Engineer: Which surface of the target does this binder cover? The target is a histidine kinase from Gammaproteobacteria, possibly just one domain of it, and the binder is a 70-residue minibinder.
Target sequence: MRTQAATRVVELSAAPPIDPLRILASMSHDLQTPLTRMKLRAEAMADSIERNKLIADLEEMQHLVRQGIVYARSRHGADVTLRRIDLDACLQSLVSDYRDIGKAVTLFGRIGMPWVTCQHSLRRTLMNLIDNALKYAGAAELSVRRLPGNSISIAVADRGPGIPPEELAAVMQPFYRVSSCIAGISGAGLGLSIAQELTASLGGTLSLANREGGGLLAMLTLAACPASRATPARR
Starting binder sequence: SKDEEEYIFIAKFFFFLFYKLYKALGKNLSKKEILKILRKEFKKKGYDEAIYYLDYAYKNDPKFFKRIYQ

A model of the two together, with the target as the first chain:
């Protein structure tokens, strides 16, 4: 009797836990304003090495805040809607968008058939991989091909510095810094971890390998998932 | 999805952000000093679960916090 009453009182007096995504959003939003204000103040300073370094640091932190929100939403928004899409057209449109803003992005290959996936999540996944390649190598090479077992691969390759072989597995962790990281190349660990989370939400796998001759290869593998199986029909 | 993983991410994310912020401001704060500041900020907002998982992450993934300072 006493135990049940005491348990009930504790449960009624305990505050419910706050949704972690709301904590991330609230704290991140509160940081955006002072980061913007500090950047504006730094921009008003007399030109100096110290001024320019501060501006670069503030811009990097603003980017990290935005990516943190994307990462958290990718984990909570894992409920993706699968539709039959024209994948070849989707990839061509994505590449065209980058080329329209002067970025060196190419596409090689095609699958030649519709594919069941979430276009929004796939597009976002590829953008994280492309942006990483552009940042470190200045160019991104996309390719798509059919695989055995009714699967496809979409690869994003670059000709940059690659990743030390012993760190290839660890680089997928959020905020991981490659041990040979050059000054000014920091915080890159969120883009790959975002791509990995979004790939998992698509039911796919993401792998990394160094290219022979230099550079990184990020390969997204998707298995077929017909839309008719996602909406059960009457017998 | 599991809230524990999300709280651990939040703890690591804001620890990293605060480290970079204070570093950019010319301050070389220790891990414990940043933890103290971050606990205070979470407490102001009533985010007691975030404080718990900040301390949990620090204890159970010391390599992450060590890597930030390298």
């Amino acid at each position: 009797m006493r135990t049940q009453a005491a348990t009930r009182v504790v449960e009624l007096s305990a505050a419910p836990p706050i949704d972690p995504l709301r904590i991330l959003a609230s704290m991140s939003h509160d940081l955006q304003t002072p980061l913007t204000r500090m950047k504006l103040r730094a921009e008003a300073m007399a030109d100096s090495i110290e001024r320019n370094k501060l501006i670069a640091d503030l811009e990097e932190m603003q980017h990290l805040v935005r990516q943190g929100i994307v990462y958290a939403r990718s984990r909570h928004g894992a409920d993706v809607t699968l539709r039959r899409i024209d994948l070849d057209a989707c990839l061509q449109s994505l590449v065209s968008d980058y080329r329209d803003i002067g970025k060196a992005v190419t596409l090689f290959g095609r699958i030649g058939m519709p594919w069941v996936t979430c276009q929004h999540s796939l597009r976002r996944t590829l953008m994280n991989l492309i942006d990483n390649a552009l940042k470190y190598a200045g160019a991104a090479e996309l390719s798509v091909r059919r695989l055995p077992g009714n699967s496809i691969s979409i690869a994003v390759a670059d000709r940059g510095p690659g990743i030390p072989p012993e760190e290839l597995a660890a680089v997928m962790q959020p905020f991981y810094r490659v041990s040979s990281c050059i000054a000014g190349i920091s915080g890159a660990g969120l883009g790959l971890s975002i791509a990995q989370e979004l790939t998992a939400s698509l039911g796919g796998t993401l792998s990394l390998a160094n290219r022979e001759g230099g550079g990184l290869l990020a390969m997204l593998t998707l298995a077929a998932c017909p839309a008719s199986r996602a909406t059960p029909a009457r017998r | 999805s599991k809230d524990e993983e999300e709280y651990i991410f939040i703890a690591k994310f804001f620890f990293f952000l605060f480290y970079k912020l204070y570093k950019a401001l010319g301050k070389n704060l220790s891990k414990k000093e940043i933890l103290k500041i971050l606990r205070k900020e979470f407490k102001k907002k009533g985010y007691d679960e975030a404080i718990y998982y900040l301390d949990y992450a620090y204890k159970n993934d010391p390599k992450f916090f060590k890597r930030i300072y390298q």

Analyst: Mostly a helical surface, with a few loops at its edge. The target's P20, L21, I23, L24, M27 and L31 line one stretch, and its M38, M61, L64 and V65 continue the greasy strip. Target F175 and L190 add to it from elsewhere in the fold. Charge sits around this strip: target D30, D57 and E60 are acidic, while target R75 is basic and lies beside H76.

The binder answers mainly with its first helix. Binder F9, F13, F14, F16, L17 and L21 supply the greasy face, binder E5 and E6 pair with target R75, and binder K20 pairs with target E60. Binder K45 and Y47, further along the chain, reach target S26 and M27. All of this, structures and binding outcomes alike, is computed from models of the two proteins together; none of it is measured.

Engineer: Take I10L first. Binder I10 is in helix 1 and packs against target P20, I23 and L24. After I10L, does the binder bind the target more or less avidly?

Analyst: More avidly, by prediction, so this mutant becomes the running best. L10 keeps target I23 and L24 but loses P20. Nearby, binder E6 now meets target L21, F9 meets L24 and F13 meets L190. Leucine is the same size as isoleucine but branches differently, so the likely gain is a better fit along the greasy strip, not extra bulk.

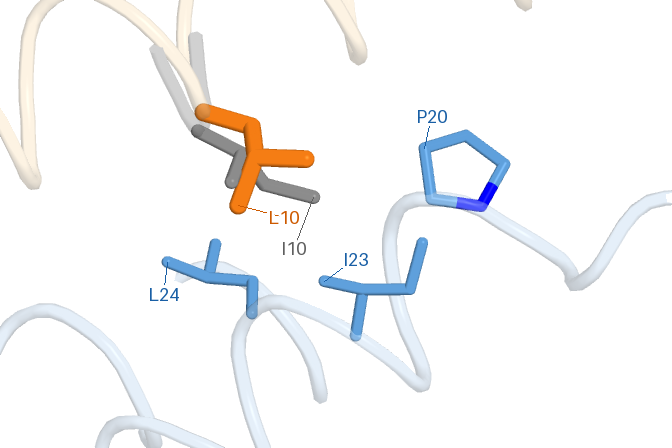
Close-up of I10L, with the old side chain in gray, the new one in orange, and target residues P20, I23 and L24 in blue. Throughout, dashed lines are the polar contacts of just the one model drawn; some don't hold up in repeat predictions, and the text doesn't count them.

Engineer: Next is R67V, in helix 4. Binder R67 only grazes target F175. Classify the effect of the mutation on interface affinity: enhancing, neutral or detrimental?

Analyst: Neutral, as modelled; the running best keeps R67. V67 has only a slight contact with target R177 in place of the one with F175. A marginal contact is swapped for another, which probably explains why so large a change in size and charge matters so little.

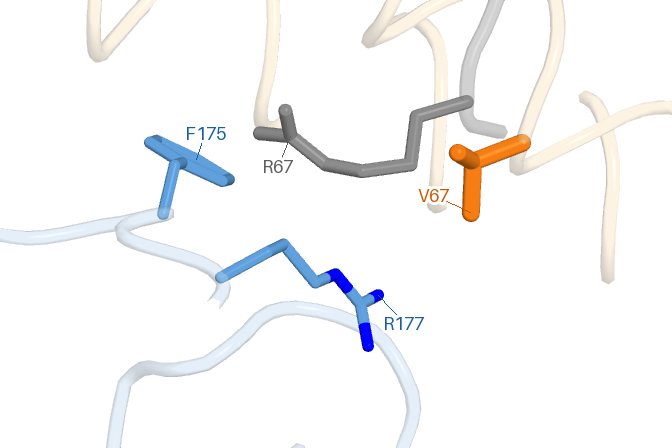
Close-up of R67V, with target residues F175 and R177.

Engineer: Y47L moves us to a binder loop. Y47 packs against target I18, I23 and M27. Does losing the tyrosine make this binder stickier to the target?

Analyst: No, less sticky, according to the prediction, and Y47 stays. L47 still packs against target I18 and I23 but no longer reaches M27. Binder K45 picks up M27, while binder F14 loses target L31. Leucine is greasy but smaller and not aromatic, so it probably fills this spot less completely.

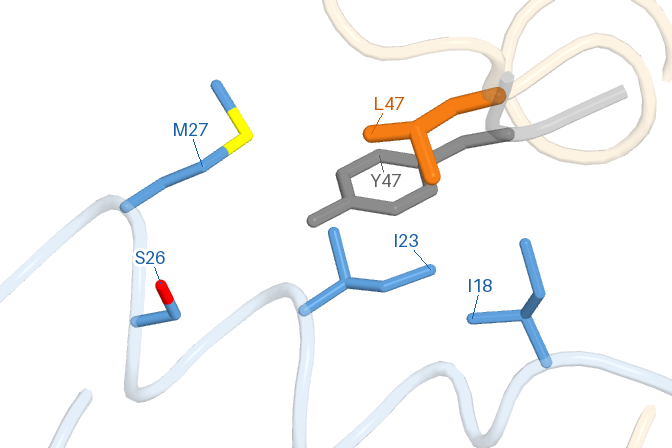
Close-up of Y47L, with target residues I18, I23, S26 and M27.

Engineer: E6R reverses a charge near the start of helix 1. Binder E6 has a salt bridge with target R75 and packs on target P20 and L21, though it also sits near the like-charged D19 of the target. After E6R, is binding more or less avid?

Analyst: Apparently neither; predicted binding looks unchanged, and E6 is retained. R6 still packs on target P20 and L21, but now its positive charge lies near that of target R75. Binder D3 gains a contact with P20. The retained packing may offset the lost salt bridge, though the contacts don't settle it.

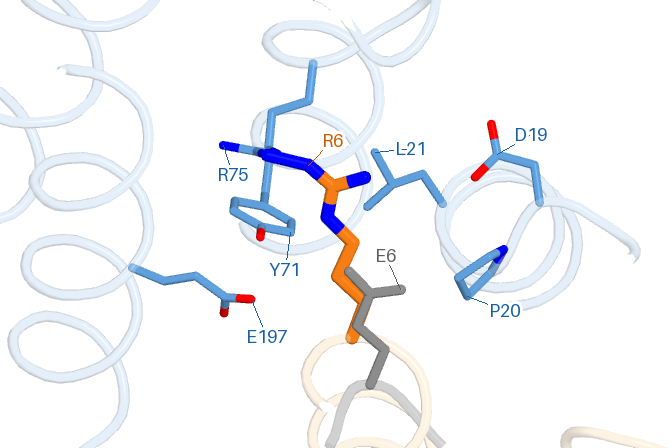
Close-up of E6R, with target residues D19, P20, L21, Y71, R75 and E197.

Engineer: Now L21R, towards the far end of helix 1. Binder L21 packs against target M38 and M61. How would you classify this one: enhancing, neutral or detrimental?

Analyst: Detrimental, in the computed ranking, so the running best keeps L21. R21 makes only faint contact with target L31 and M61. Binder L25 moves onto target M38 and binder L10 onto target P20, but neither restores the ranking. The likely problem is a charged side chain among greasy neighbors, with no acidic partner showing up in its contacts.

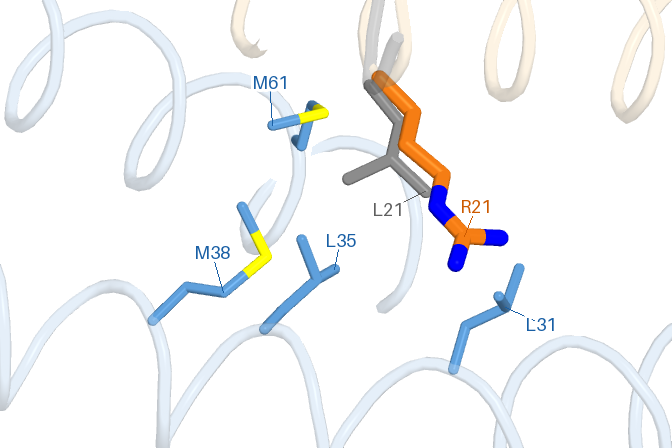
Close-up of L21R, with target residues L31, L35, M38 and M61.

Engineer: F14W keeps an aromatic ring but enlarges it. Binder F14, in the middle of helix 1, packs on target L24, M27, S28 and L31. Does tryptophan make the binder stickier?

Analyst: No, far less sticky, the models predict, and F14 remains. W14 touches the same four target residues, so its own contact list doesn't reveal the damage. Elsewhere, binder F13 loses target L190 and binder L21 loses M38. The larger ring may be too bulky for this site and disturb the packing around it.

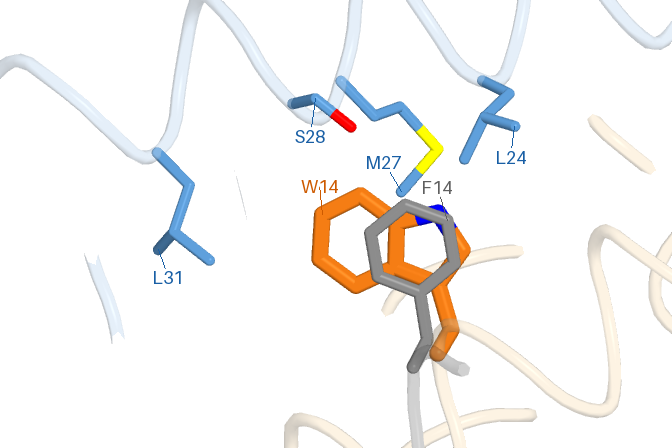
Close-up of F14W, with target residues L24, M27, S28 and L31.

Engineer: A24R puts a long, positive side chain near the end of helix 1, where binder A24 packs on target D57. Does the mutant bind more or less avidly?

Analyst: Less avidly, it is predicted, and A24 is kept. R24 still packs on target D57 and adds a salt bridge to it. Binder K45 also gains target M27, but binder F13 loses L190 and L21 loses M38. The new charge pair evidently doesn't compensate in the model; arginine's bulk may be costing greasy contacts nearby.

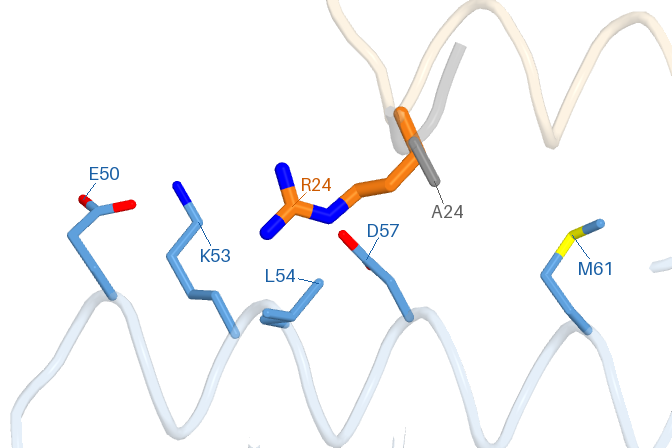
Close-up of A24R, with target residues E50, K53, L54, D57 and M61.

Engineer: Back to position 6, with E6L. In the running best, binder E6 packs on target P20 and L21 and pairs with R75, close to the like charge of D19. Is losing the charge enhancing, neutral or detrimental?

Analyst: Neutral, on the predicted ranking; E6 stays in place. L6 keeps target P20 and L21 and adds A72 and H76, but gives up the salt bridge. Binder D3 reaches P20 and comes near the like-charged D19, while binder F9 trades target L24 for G68. Extra greasy contact may balance the lost charge pair.

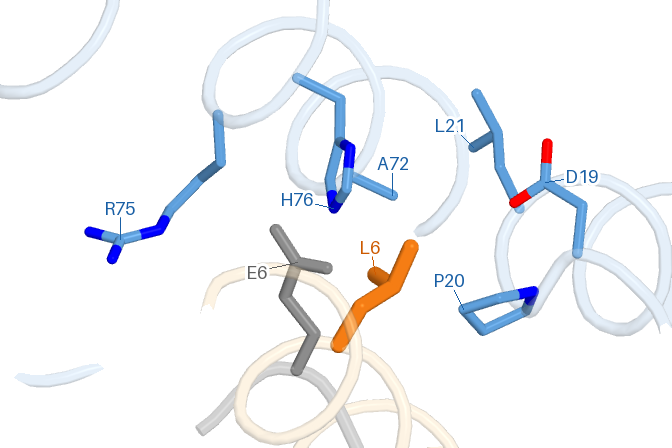
Close-up of E6L, with target residues D19, P20, L21, A72, R75 and H76.

Engineer: Y7M is next door in helix 1. The side chain of binder Y7 hydrogen-bonds to the backbone of target I18 and packs on target P20 and I23. Does methionine make the binder stickier?

Analyst: No, less sticky, by prediction, so Y7 is carried forward. M7 packs on target I18, P20 and I23, but the hydrogen bond is gone. Binder K2 gains contacts with target R75, including a hydrogen bond to its backbone, and D3 gains P20. Binder E6 loses target L21, and F9 loses L24. Methionine can fill greasy space but can't replace tyrosine's hydroxyl, which probably contributes to the drop.

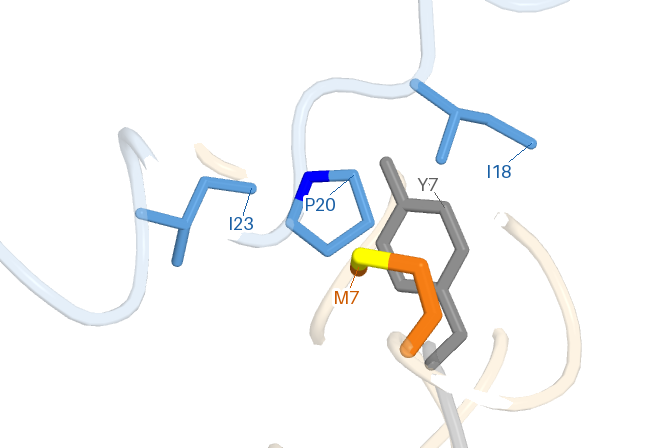
Close-up of Y7M, with target residues I18, P20 and I23.

Engineer: Another mutation at position 6: E6D keeps the negative charge on a shorter side chain. Binder E6 packs on target P20 and L21 and pairs with R75, with D19 nearby. Is binding more or less avid after the change?

Analyst: More avid, it is predicted, and this mutant becomes the running best, now carrying D6 along with L10. D6 keeps the packing on target P20 and L21 and the salt bridge with R75, and adds a hydrogen bond to target H76. The close approach to like-charged D19 is no longer seen. Binder L21 does lose target M38. A shorter acid probably suits this polar corner better.

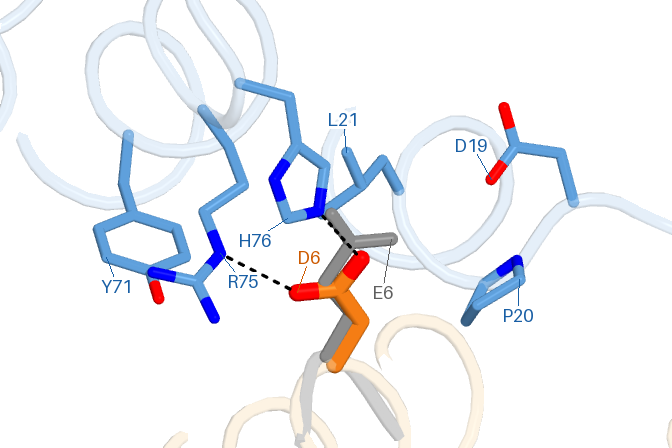
Close-up of E6D, with target residues D19, P20, L21, Y71, R75 and H76.

Engineer: L25Q lies at the end of helix 1, where binder L25 has no steady contact with the target. What is the effect on affinity: enhancing, neutral or detrimental?

Analyst: Detrimental, as computed, and L25 is retained. Q25 has no steady target contact either, and binder L21 even regains target M38. The interface contacts therefore don't explain the loss. Leucine may be helping to hold the binder's own fold together, a role that polar glutamine would fill less well, but that is only a possibility.

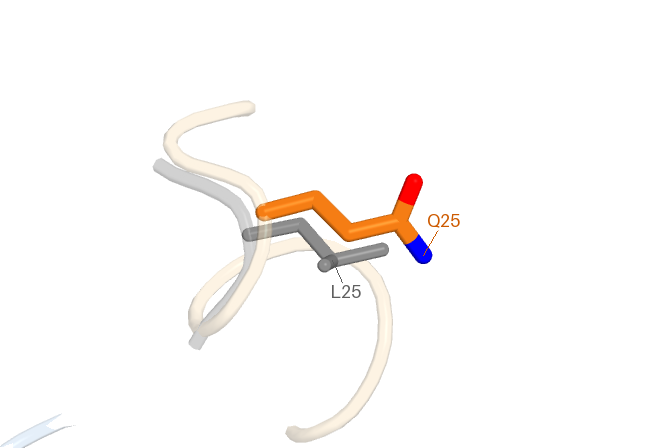
Close-up of L25Q, where no target residue is close enough to be drawn.

Engineer: F14Q returns to the middle of helix 1. Binder F14 now packs on target L24, M27 and L31. Does a polar side chain there make the binder stickier?

Analyst: No, less sticky, in the prediction; F14 holds its place. Q14 keeps only target M27. Around it, binder K2 gains a hydrogen bond to the backbone of target R75, L10 gains P20 and K20 packs on E60, while binder Y47 loses M27. Replacing an aromatic ring with a polar chain likely gives up greasy packing that those gains don't repay.

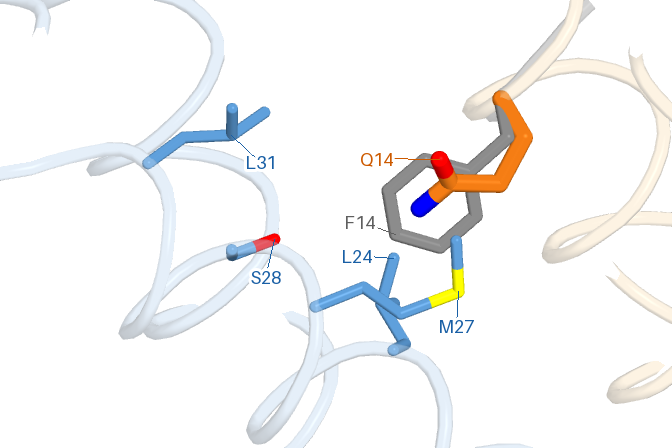
Close-up of F14Q, with target residues L24, M27, S28 and L31.

Engineer: K45R, in helix 2, retains the positive charge. Binder K45 forms a salt bridge with target D30. After this mutation, does the binder hold the target more or less avidly?

Analyst: Apparently neither; the predicted binding is about the same, so K45 stays. R45 packs on target M27, and the salt bridge with D30 is no longer seen. One contact may offset the other, and the prediction favors neither of these two basic residues.

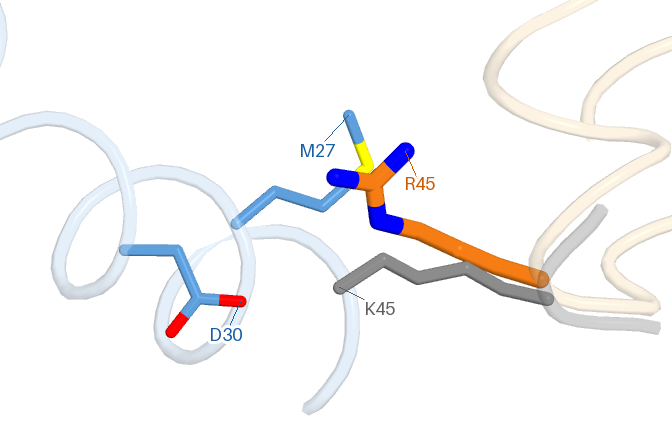
Close-up of K45R, with target residues M27 and D30.

Engineer: K31E reverses a charge in helix 2. Binder K31 has no steady contact with the target. Is the mutation enhancing, neutral or detrimental?

Analyst: Neutral, the prediction says, and the running best keeps K31. E31 makes no steady target contact either. With neither side chain engaged at the interface, there is little there for the charge reversal to change.

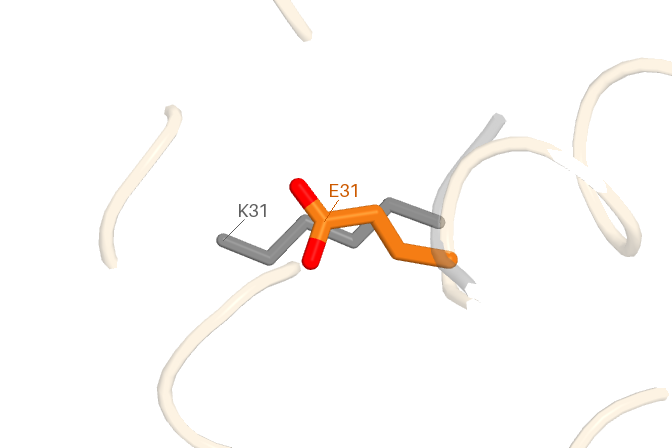
Close-up of K31E, where no target residue is close enough to be drawn.

Engineer: D6W tests a large aromatic at position 6. Binder D6 packs on target P20 and L21, has a salt bridge with R75 and hydrogen-bonds to H76. Does tryptophan make the binder stickier?

Analyst: No, much less sticky, by prediction, and D6 is kept. W6 packs on target P20, Y71, A72, R75 and H76, a longer list of neighbors, but loses both polar links. Binder L10 gains P20, K45 gains M27 and Y47 hydrogen-bonds to S26, while F9 loses L24. Since leucine was tolerated in place of glutamate here, lost charge alone is a poor explanation; tryptophan's bulk is the likelier culprit.

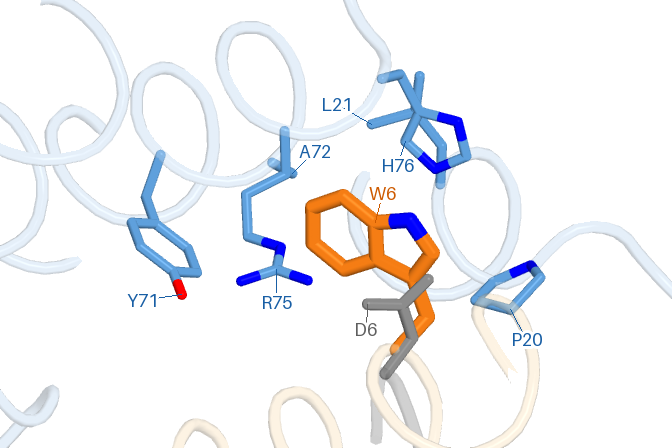
Close-up of D6W, with target residues P20, L21, Y71, A72, R75 and H76.

Engineer: K2Y is at the very start of helix 1, where binder K2 packs on target H76. Does tyrosine lead to more or less avid binding?

Analyst: Less avid, it is predicted, so K2 remains. Y2 shifts to target D19 and P20. The backbone of binder S1 hydrogen-bonds to H76, D3 forms a salt bridge with R75, and L10 gains P20. Against that, binder D6 loses L21, F9 loses L24 and F13 loses L190. The bulkier aromatic may unsettle the packing of the helix, though with so many shifts the cause is uncertain.

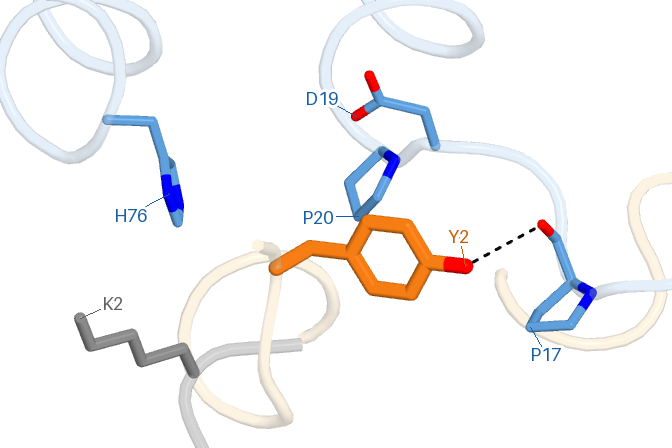
Close-up of K2Y, with the old binder laid onto the new pose and target residues P17, D19, P20 and H76.

Engineer: Which design ends up best overall?

Analyst: The one carrying I10L and E6D, predicted to bind better than the start.
Final binder sequence: SKDEEDYIFLAKFFFFLFYKLYKALGKNLSKKEILKILRKEFKKKGYDEAIYYLDYAYKNDPKFFKRIYQ

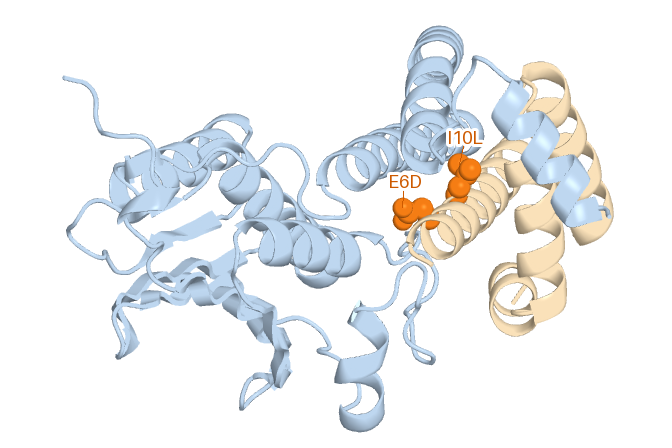
The whole final complex, with the target in pale blue, the binder in pale orange, and the side chains that differ from the start as orange spheres.

Engineer: So what does this target want from a binder?

Analyst: The predictions favor a helix with a well-fitted greasy face. Position 14 wants phenylalanine: both larger tryptophan and polar glutamine rank lower, tryptophan by far. Position 21 favors leucine over arginine, and position 10 favors leucine over isoleucine. Binder F9, F13 and L17 also cover much of the greasy strip, but they weren't varied, so their individual worth is untested.

At the polar edge, position 6 does best with a short acid near target R75 and H76. Glutamate, arginine and leucine rank alike there, so a salt bridge by itself isn't decisive, and tryptophan should be avoided. Tyrosine is preferred at positions 7 and 47, over methionine and leucine respectively. Lysine beats tyrosine at position 2.

Position 24 favors small alanine, even though arginine can pair with target D57. Position 45 accepts lysine or arginine, and the single swaps at 31 and 67 change little. Position 25 is a caution: leucine is preferred there without touching the target, so a residue away from the interface isn't automatically free to change. Above all, avoid adding bulk or charge just to gain a contact; here, a longer contact list often comes with weaker predicted binding.